# Reshaping a nanobody against a nucleotidyltransferase domain

A phenylalanine projecting from a short helix marked the site, with five side chains of the starting nanobody gathered around it. It belonged to the target, a polymerase beta nucleotidyltransferase domain-containing protein from the Bacteroidota/Chlorobiota group.

Target sequence: MEQIIQKAAQFFRDKPVKRAYLFGSAARGERTAESDVDILVDLDYENGADFFAFIDMQEALTELLQTKVDLVSSNGLSSFIKPQIDQEKQLIYEKI

Starting nanobody (VHH): QVQLVESGGGMVQPGGSLRLSCAASGFTVEDYWMSWVRRAPGKGPEWVSTILAKSGTTNYADSVKGRFTISRDNAKNTLYLQMNSLKPEDTALYYCAALGASASDLHWGQGTQVTVSS

Here is the predicted structure of the unmutated complex.
Amino acid sequence: MEQIIQKAAQFFRDKPVKRAYLFGSAARGERTAESDVDILVDLDYENGADFFAFIDMQEALTELLQTKVDLVSSNGLSSFIKPQIDQEKQLIYEKI
Amino acid sequence: QVQLVESGGGMVQPGGSLRLSCAASGFTVEDYWMSWVRRAPGKGPEWVSTILAKSGTTNYADSVKGRFTISRDNAKNTLYLQMNSLKPEDTALYYCAALGASASDLHWGQGTQVTVSS
């Protein structure tokens, strides 16, 4: 888990992302080998975040971490699931 | 079940106008990152325009800025592309795409053909 967090944080340094968080089973300490790694991002829409950039980041993270990554944008979260995510999320990257 | 159905394509002379529509079902267009993507003959996909979920902030490829306008009608659950001052290089199959909060929640329509020729 700690190695996954370090790799993801390094990955985001050159990406159009303001902040990234771990959430879901990995954030709760319940992750198995078959579990997705759930990552929430605050995208930097003013500095290069577009449709293809977002999709490509999920594919690149899946390859980098060698596990399935579910990349989720904060802008798209429903108000229905946002409170649960906010309770469990752990900051793993923030742009300086 | 998610569906996107494009319409409004056709043949038009240079300088003309068309309005494309994308009727969505199975989700609310206001909650999705909606885009128009086009594929010209012999070329790969080219992003045209985006309207962001919630805020409705829009962005455009440089090749279409000032000529195309993306919009949505949340009451009709429909995405639009108003295309003005059309050029032969705008000839393409135009796709509606919807992206939810997750990058895996990506949906495409079947496309609508736009042909700009004399």

All structures and effects described here were computed, not measured, with each outcome reflecting how a predicted interface was rated. Residues are numbered sequentially along each chain, without an antibody scheme. Each variant was made from, and compared with, the best design up to that point, called the working design.

## L99T and A101F

In the nanobody's CDR3 loop, Leu99 lay against target Phe51, Phe54 and Ile55, while Ala101 touched target Gly76 and shared a backbone hydrogen bond with target Ser73. Changing them to threonine and phenylalanine was predicted to diminish binding greatly. No reliable binding arrangement emerged, so the contacts could not explain the loss.

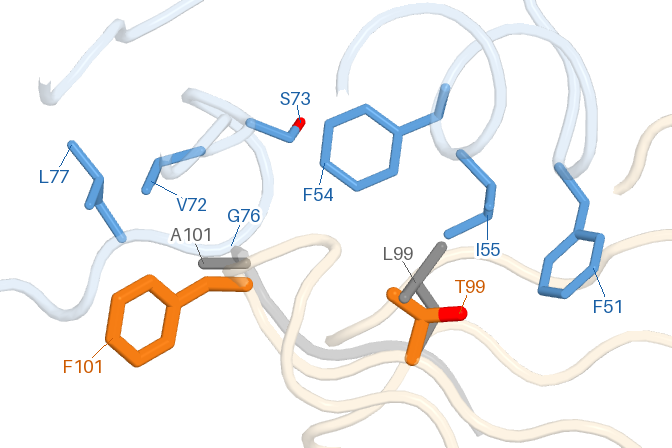
L99T and A101F, with old side chains in gray, new ones in orange, and target residues including Phe51, Phe54 and Ser73 in blue. Each close-up shows one of several predicted models, with close polar atoms joined by dashes; a bond that most other predictions lack is treated as absent in the text.

## A97Y

Tyrosine replaced CDR3 Ala97, whose methyl group met target Phe51. The variant ranked far lower. Tyr97 still touched Phe51 but found no other partner, suggesting that its ring was poorly accommodated.

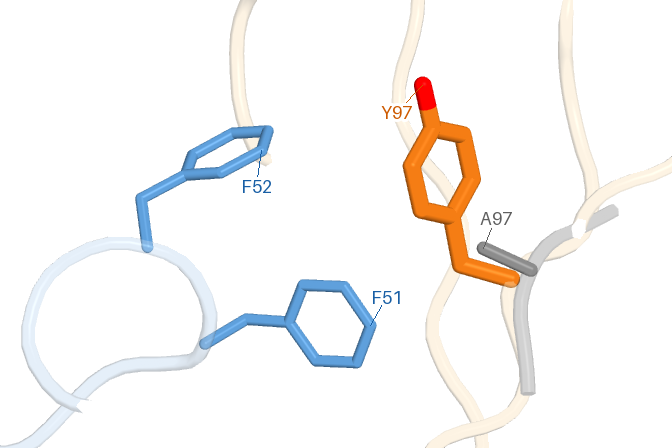
A97Y beside target Phe51 and Phe52.

## S35K

Ser35 in CDR1, another small neighbor of target Phe51, became lysine. Predicted affinity fell steeply, and the nanobody could not be placed with confidence. A long, charged side chain was probably costly to bury in this hydrophobic spot.

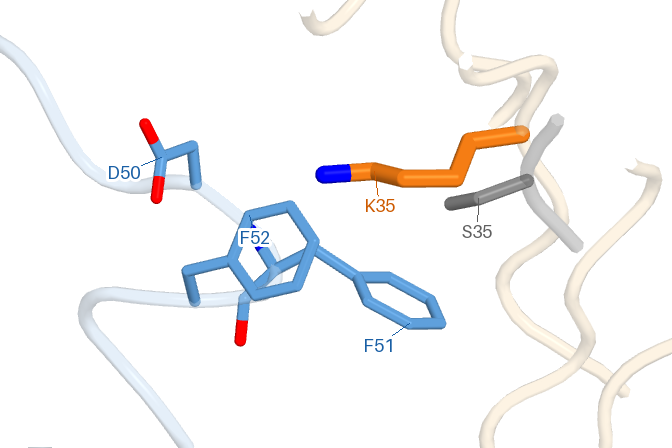
S35K with target Asp50, Phe51 and Phe52.

## K54T and S102T

Threonine replaced both CDR2 Lys54, which grazed target Asn75 and Leu77, and CDR3 Ser102, which hydrogen-bonded to target Asp70. The modelled interface deteriorated severely. The resulting structure was too uncertain to interpret, and neither change could be blamed alone.

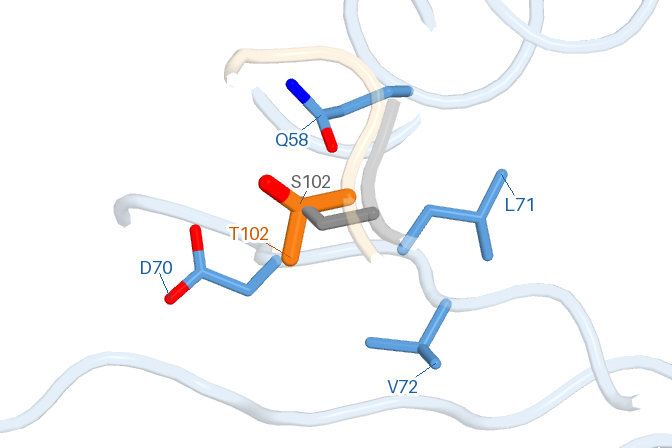
S102T near target Gln58, Asp70, Leu71 and Val72.

## W33Q

Trp33 in CDR1 spread across target Leu43, Tyr45, Asp50, Phe51 and Phe54. With glutamine in its place, predicted affinity rose, and this variant became the working design.

Gln33 only brushed target Tyr45, Phe51 and Asn75, but the nanobody framework gained contacts: Val37 reached target Phe51, and Trp47 reached target Asp50 and Phe51. The bulky indole at position 33 may have held the framework away, a reminder that a residue with many contacts can still hinder the overall fit.

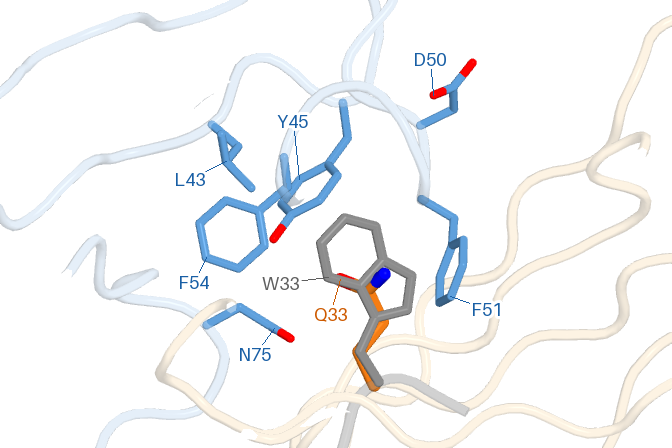
W33Q among target Tyr45, Asp50, Phe51, Phe54 and Asn75.

## A101F

Phenylalanine again replaced CDR3 Ala101, the partner of target Ser73 and Gly76, this time as the only change. It was predicted to destabilize the complex substantially. The ring reached target Val72, Leu77 and Ile81, but the backbone bond to Ser73 disappeared. The new hydrophobic contacts apparently could not make up for disturbed main-chain pairing.

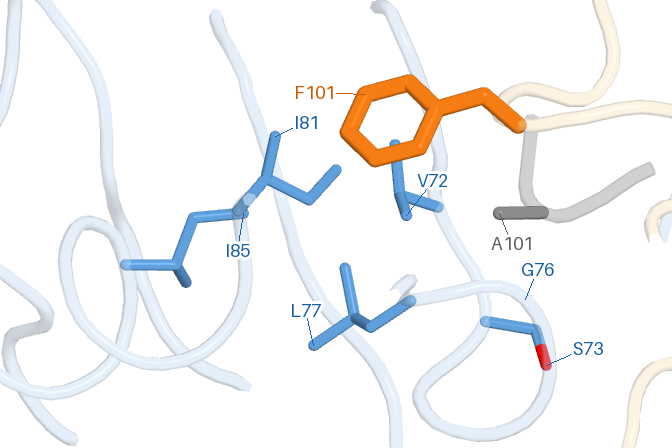
A101F with target Val72, Ser73, Gly76, Leu77 and Ile81.

## L52T

Leu52 in CDR2, resting on target Tyr45 and Asn75, was changed to threonine. This variant ranked lower. Thr52 lost Tyr45 and scarcely reached Asn75, although framework Trp108 picked up target Phe52. The shorter, more polar side chain probably left the tyrosine ring uncovered.

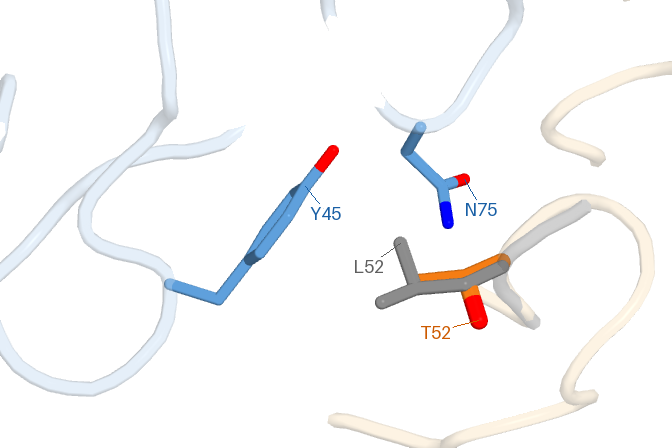
L52T next to target Tyr45 and Asn75.

## A53T

Threonine replaced CDR2 Ala53, which touched target Asn75 and hydrogen-bonded to it through the nanobody backbone. Predicted affinity held about level, and the change was not kept. Thr53 preserved that bond and added others to the side chain and backbone of Asn75. These may only have repaid the cost of stripping water from the polar groups.

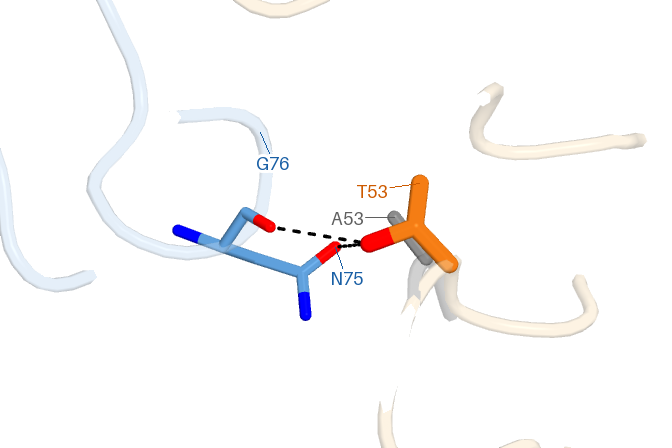
A53T alongside target Asn75 and Gly76.

## L99F and S104H

In CDR3, Leu99 now contacted target Phe51 and Phe54, and Ser104 hydrogen-bonded to target Gln58. When they became phenylalanine and histidine, the modelled interface deteriorated sharply. Phe99 added target Ile55, while His104 kept the hydrogen bond and leaned on target Gln58 and Asp70. These gains did not explain the result, though crowding by either ring was possible.

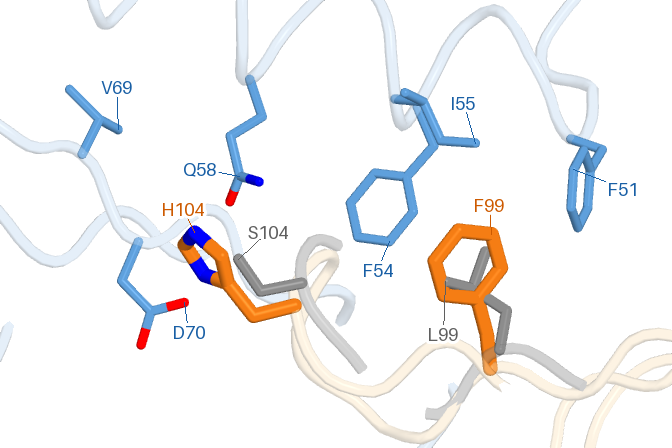
L99F and S104H facing target Phe51, Phe54, Ile55, Gln58 and Asp70.

## A97G

Changing CDR3 Ala97 to glycine removed the methyl group that met target Phe51. This was predicted to diminish binding. Gly97 hardly reached the ring. Framework Val37 and Trp47 both lost target Phe51, and Trp47 also lost target Phe52, although nanobody Gln33 settled onto target Tyr45 and Phe51. Taken with A97Y, this suggested a small space that alanine filled well.

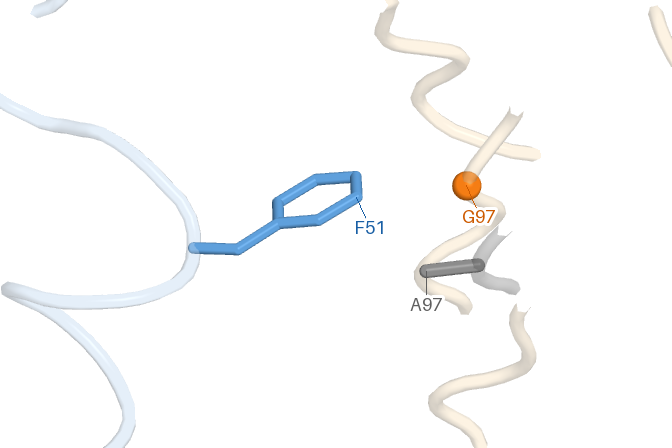
A97G opposite target Phe51.

## A53Q

Ala53 in CDR2, still backbone-bonded to target Asn75, was next changed to glutamine. The modelled interface improved, and A53Q joined W33Q in the working design.

Gln53 hydrogen-bonded to Asn75 and lay over target Gly76. Neighboring nanobody Lys54 gained a bond to the backbone of target Leu77, while nanobody Leu52 let go of Asn75. Glutamine's longer reach may have seated CDR2 along this polar stretch in a way that threonine could not.

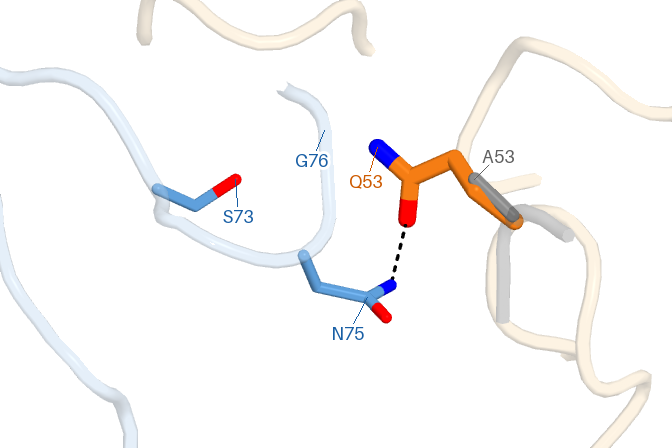
A53Q with target Ser73, Asn75 and Gly76.

## K54R and S104I

Arginine replaced CDR2 Lys54, now bonded to the backbone of target Leu77, and isoleucine replaced CDR3 Ser104, the partner of target Gln58. The variant ranked about the same and was not carried forward. Arg54 bonded to the backbones of target Asn75, Gly76 and Leu77, Ile104 traded the Gln58 hydrogen bond for packing, and nanobody Ala101 reached target Leu77. The changes may have offset each other, or both may have mattered little.

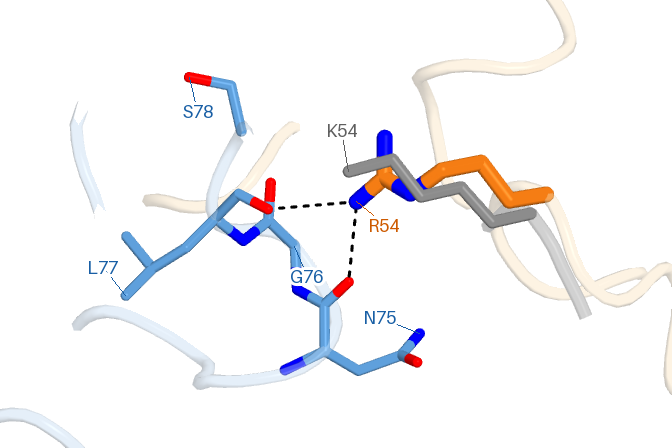
K54R along target Asn75, Gly76, Leu77 and Ser78.

## L106Y

Leu106 in CDR3, which covered target Phe51 and Ile55, became tyrosine. Predicted binding was essentially unchanged, so leucine stayed. Tyr106 kept both partners. In the framework, Trp108 gained target Phe52 as Val37 and Trp47 lost target Phe51, so the ring seemed to redistribute packing without net benefit.

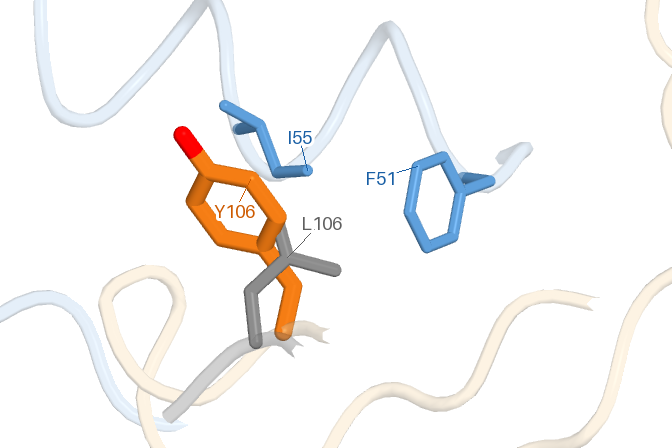
L106Y against target Phe51 and Ile55.

## T50P

Proline replaced CDR2 Thr50, which made only glancing contact with target Phe51. Predicted affinity fell markedly. Pro50 had no consistent target contact, and nanobody Leu52 regained target Asn75, neither of which explained so large a loss. Proline, with its restricted backbone and missing amide hydrogen, may have distorted the strand leading into the loop.

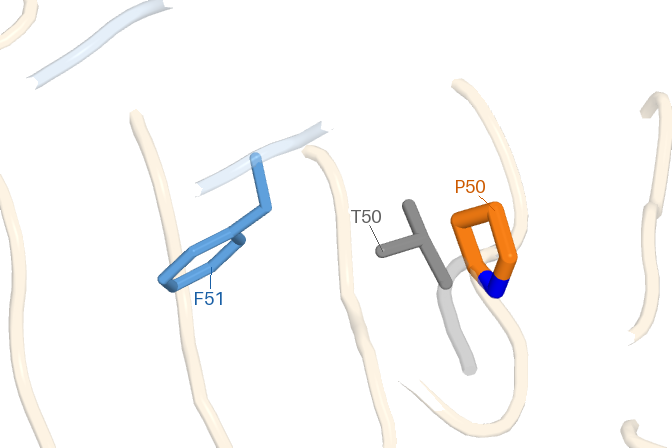
T50P near target Phe51.

## L52W

CDR2 Leu52, lying against target Tyr45, was enlarged to tryptophan. The change was predicted to destabilize the complex strongly. Trp52 still met Tyr45, but framework Trp47 lost target Asp50, perhaps because the indole shifted the nanobody. Since threonine had also ranked lower, a medium-sized hydrophobic residue appeared to fit best.

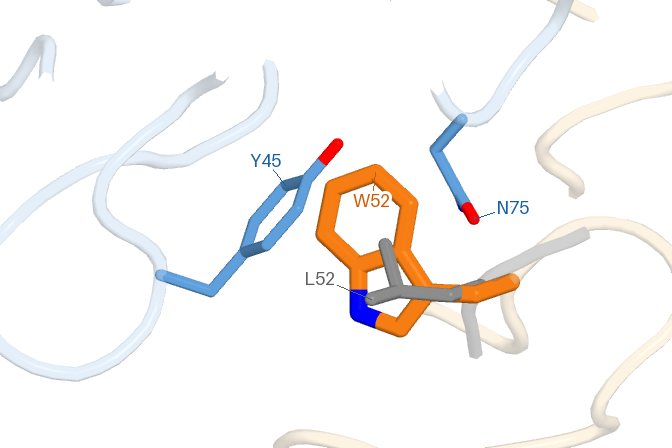
L52W beside target Tyr45 and Asn75.

## Q33D and A103Y

Aspartate replaced CDR1 Gln33, which lightly touched target Tyr45 and Phe51. Tyrosine replaced CDR3 Ala103, which nestled against target Phe54 and Gln58 and paired its backbone with that of target Leu71. The variant ranked far below the working design.

Asp33 hydrogen-bonded to target Asn75, and nanobody Gln53 lost its own bond there. Tyr103 lay on target Ile55 and Gln58 without the backbone pairing, and nanobody Ser102 and Ser104 lost their bonds to target Asp70 and Gln58. The tyrosine plausibly pried CDR3 away, but its effect could not be separated from that of the aspartate.

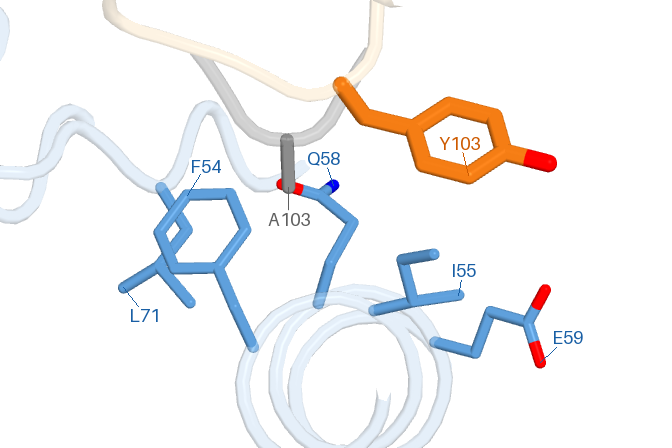
A103Y among target Phe54, Ile55, Gln58 and Leu71.

## S102G

Glycine at CDR3 position 102 removed the serine hydroxyl that bonded to target Asp70. The modelled interface deteriorated. Gly102 merely skimmed target Phe54, Leu71 and Val72. Losing a good donor to the carboxylate was the likely cause, perhaps together with added loop flexibility.

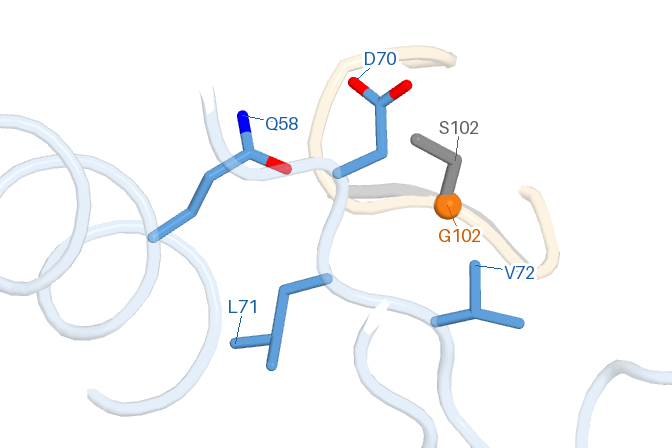
S102G with target Gln58, Asp70, Leu71 and Val72.

## K54Y and L99V

CDR2 Lys54, bonded to the backbone of target Leu77, became tyrosine, and CDR3 Leu99, against target Phe51 and Phe54, became valine. Together they were predicted to boost binding, and both entered the working design.

Tyr54 gave up the hydrogen bond and lay loosely along target Asn75 to Ser78. Val99 kept both phenylalanines, and framework Trp108 gained target Phe52. A compact hydrophobic residue at 99 may have let the framework approach more closely, but neither change was tested alone.

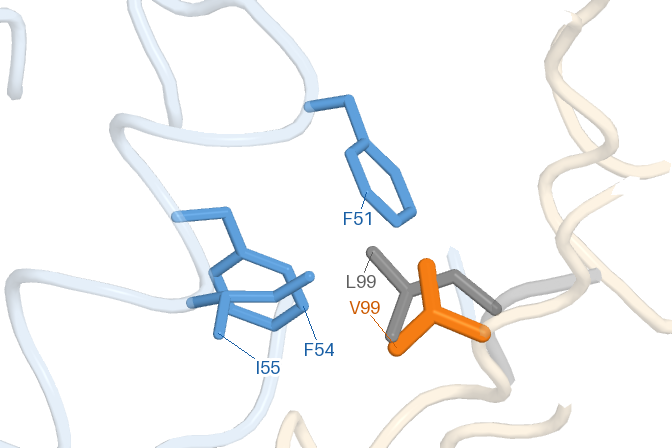
L99V facing target Phe51, Phe54 and Ile55.

## A97W

Tryptophan replaced CDR3 Ala97, which still sat against target Phe51. Predicted affinity fell. Trp97 touched Phe51, but framework Trp108 lost both that residue and target Phe52. As with tyrosine, the ring was probably too large for the space.

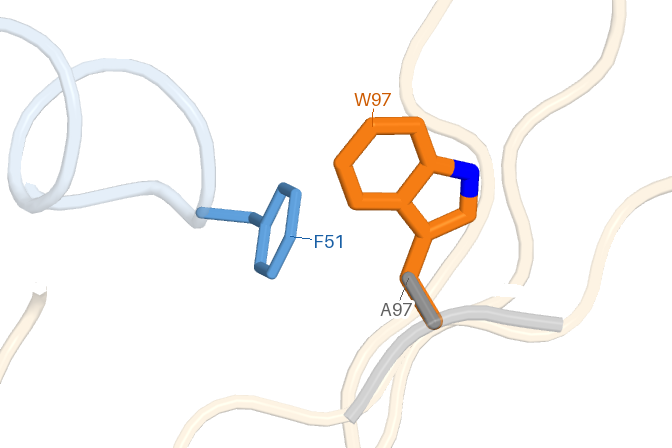
A97W next to target Phe51.

## The resulting design

The best design overall carried W33Q, A53Q, K54Y and L99V. It ranked far higher than the starting nanobody, and its interface was predicted with confidence.

Final sequence: QVQLVESGGGMVQPGGSLRLSCAASGFTVEDYQMSWVRRAPGKGPEWVSTILQYSGTTNYADSVKGRFTISRDNAKNTLYLQMNSLKPEDTALYYCAAVGASASDLHWGQGTQVTVSS

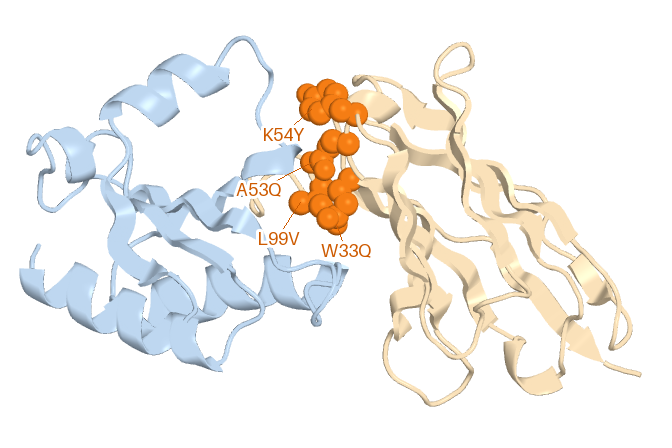
The whole final complex, with the target in pale blue, the nanobody in pale orange and side chains that differ from the start as orange spheres.

## What this target wants from a binder

The predictions favored a close-fitting, largely hydrophobic cradle for target Phe51, Phe52, Phe54 and Ile55. The nanobody built it from framework Val37, Pro45, Trp47 and Trp108, together with small Ser35 and Ala97, aliphatic Val99, and Leu106, where tyrosine served about equally. Glutamine was preferred to tryptophan at 33, apparently because it let the framework engage.

Along the target's strand, the predictions favored small CDR3 residues: Ala101 and Ala103 for backbone pairing with target Ser73 and Leu71, and Ser102 for a hydrogen bond to target Asp70. Ser104 bonded to target Gln58 but seemed more replaceable. In CDR2, they favored leucine at 52 against target Tyr45 and glutamine at 53 against target Asn75, while position 54 accepted several large side chains.

The changes to avoid, by these predictions, were aromatic rings at nanobody positions 52, 97 and 101, lysine at 35, proline at 50, and trimming the side chains at 52, 97 or 102. Rings at 99 and 103 were also suspect, though seen only in paired changes. Throughout, the fit of a side chain appeared to matter more than how many contacts it made.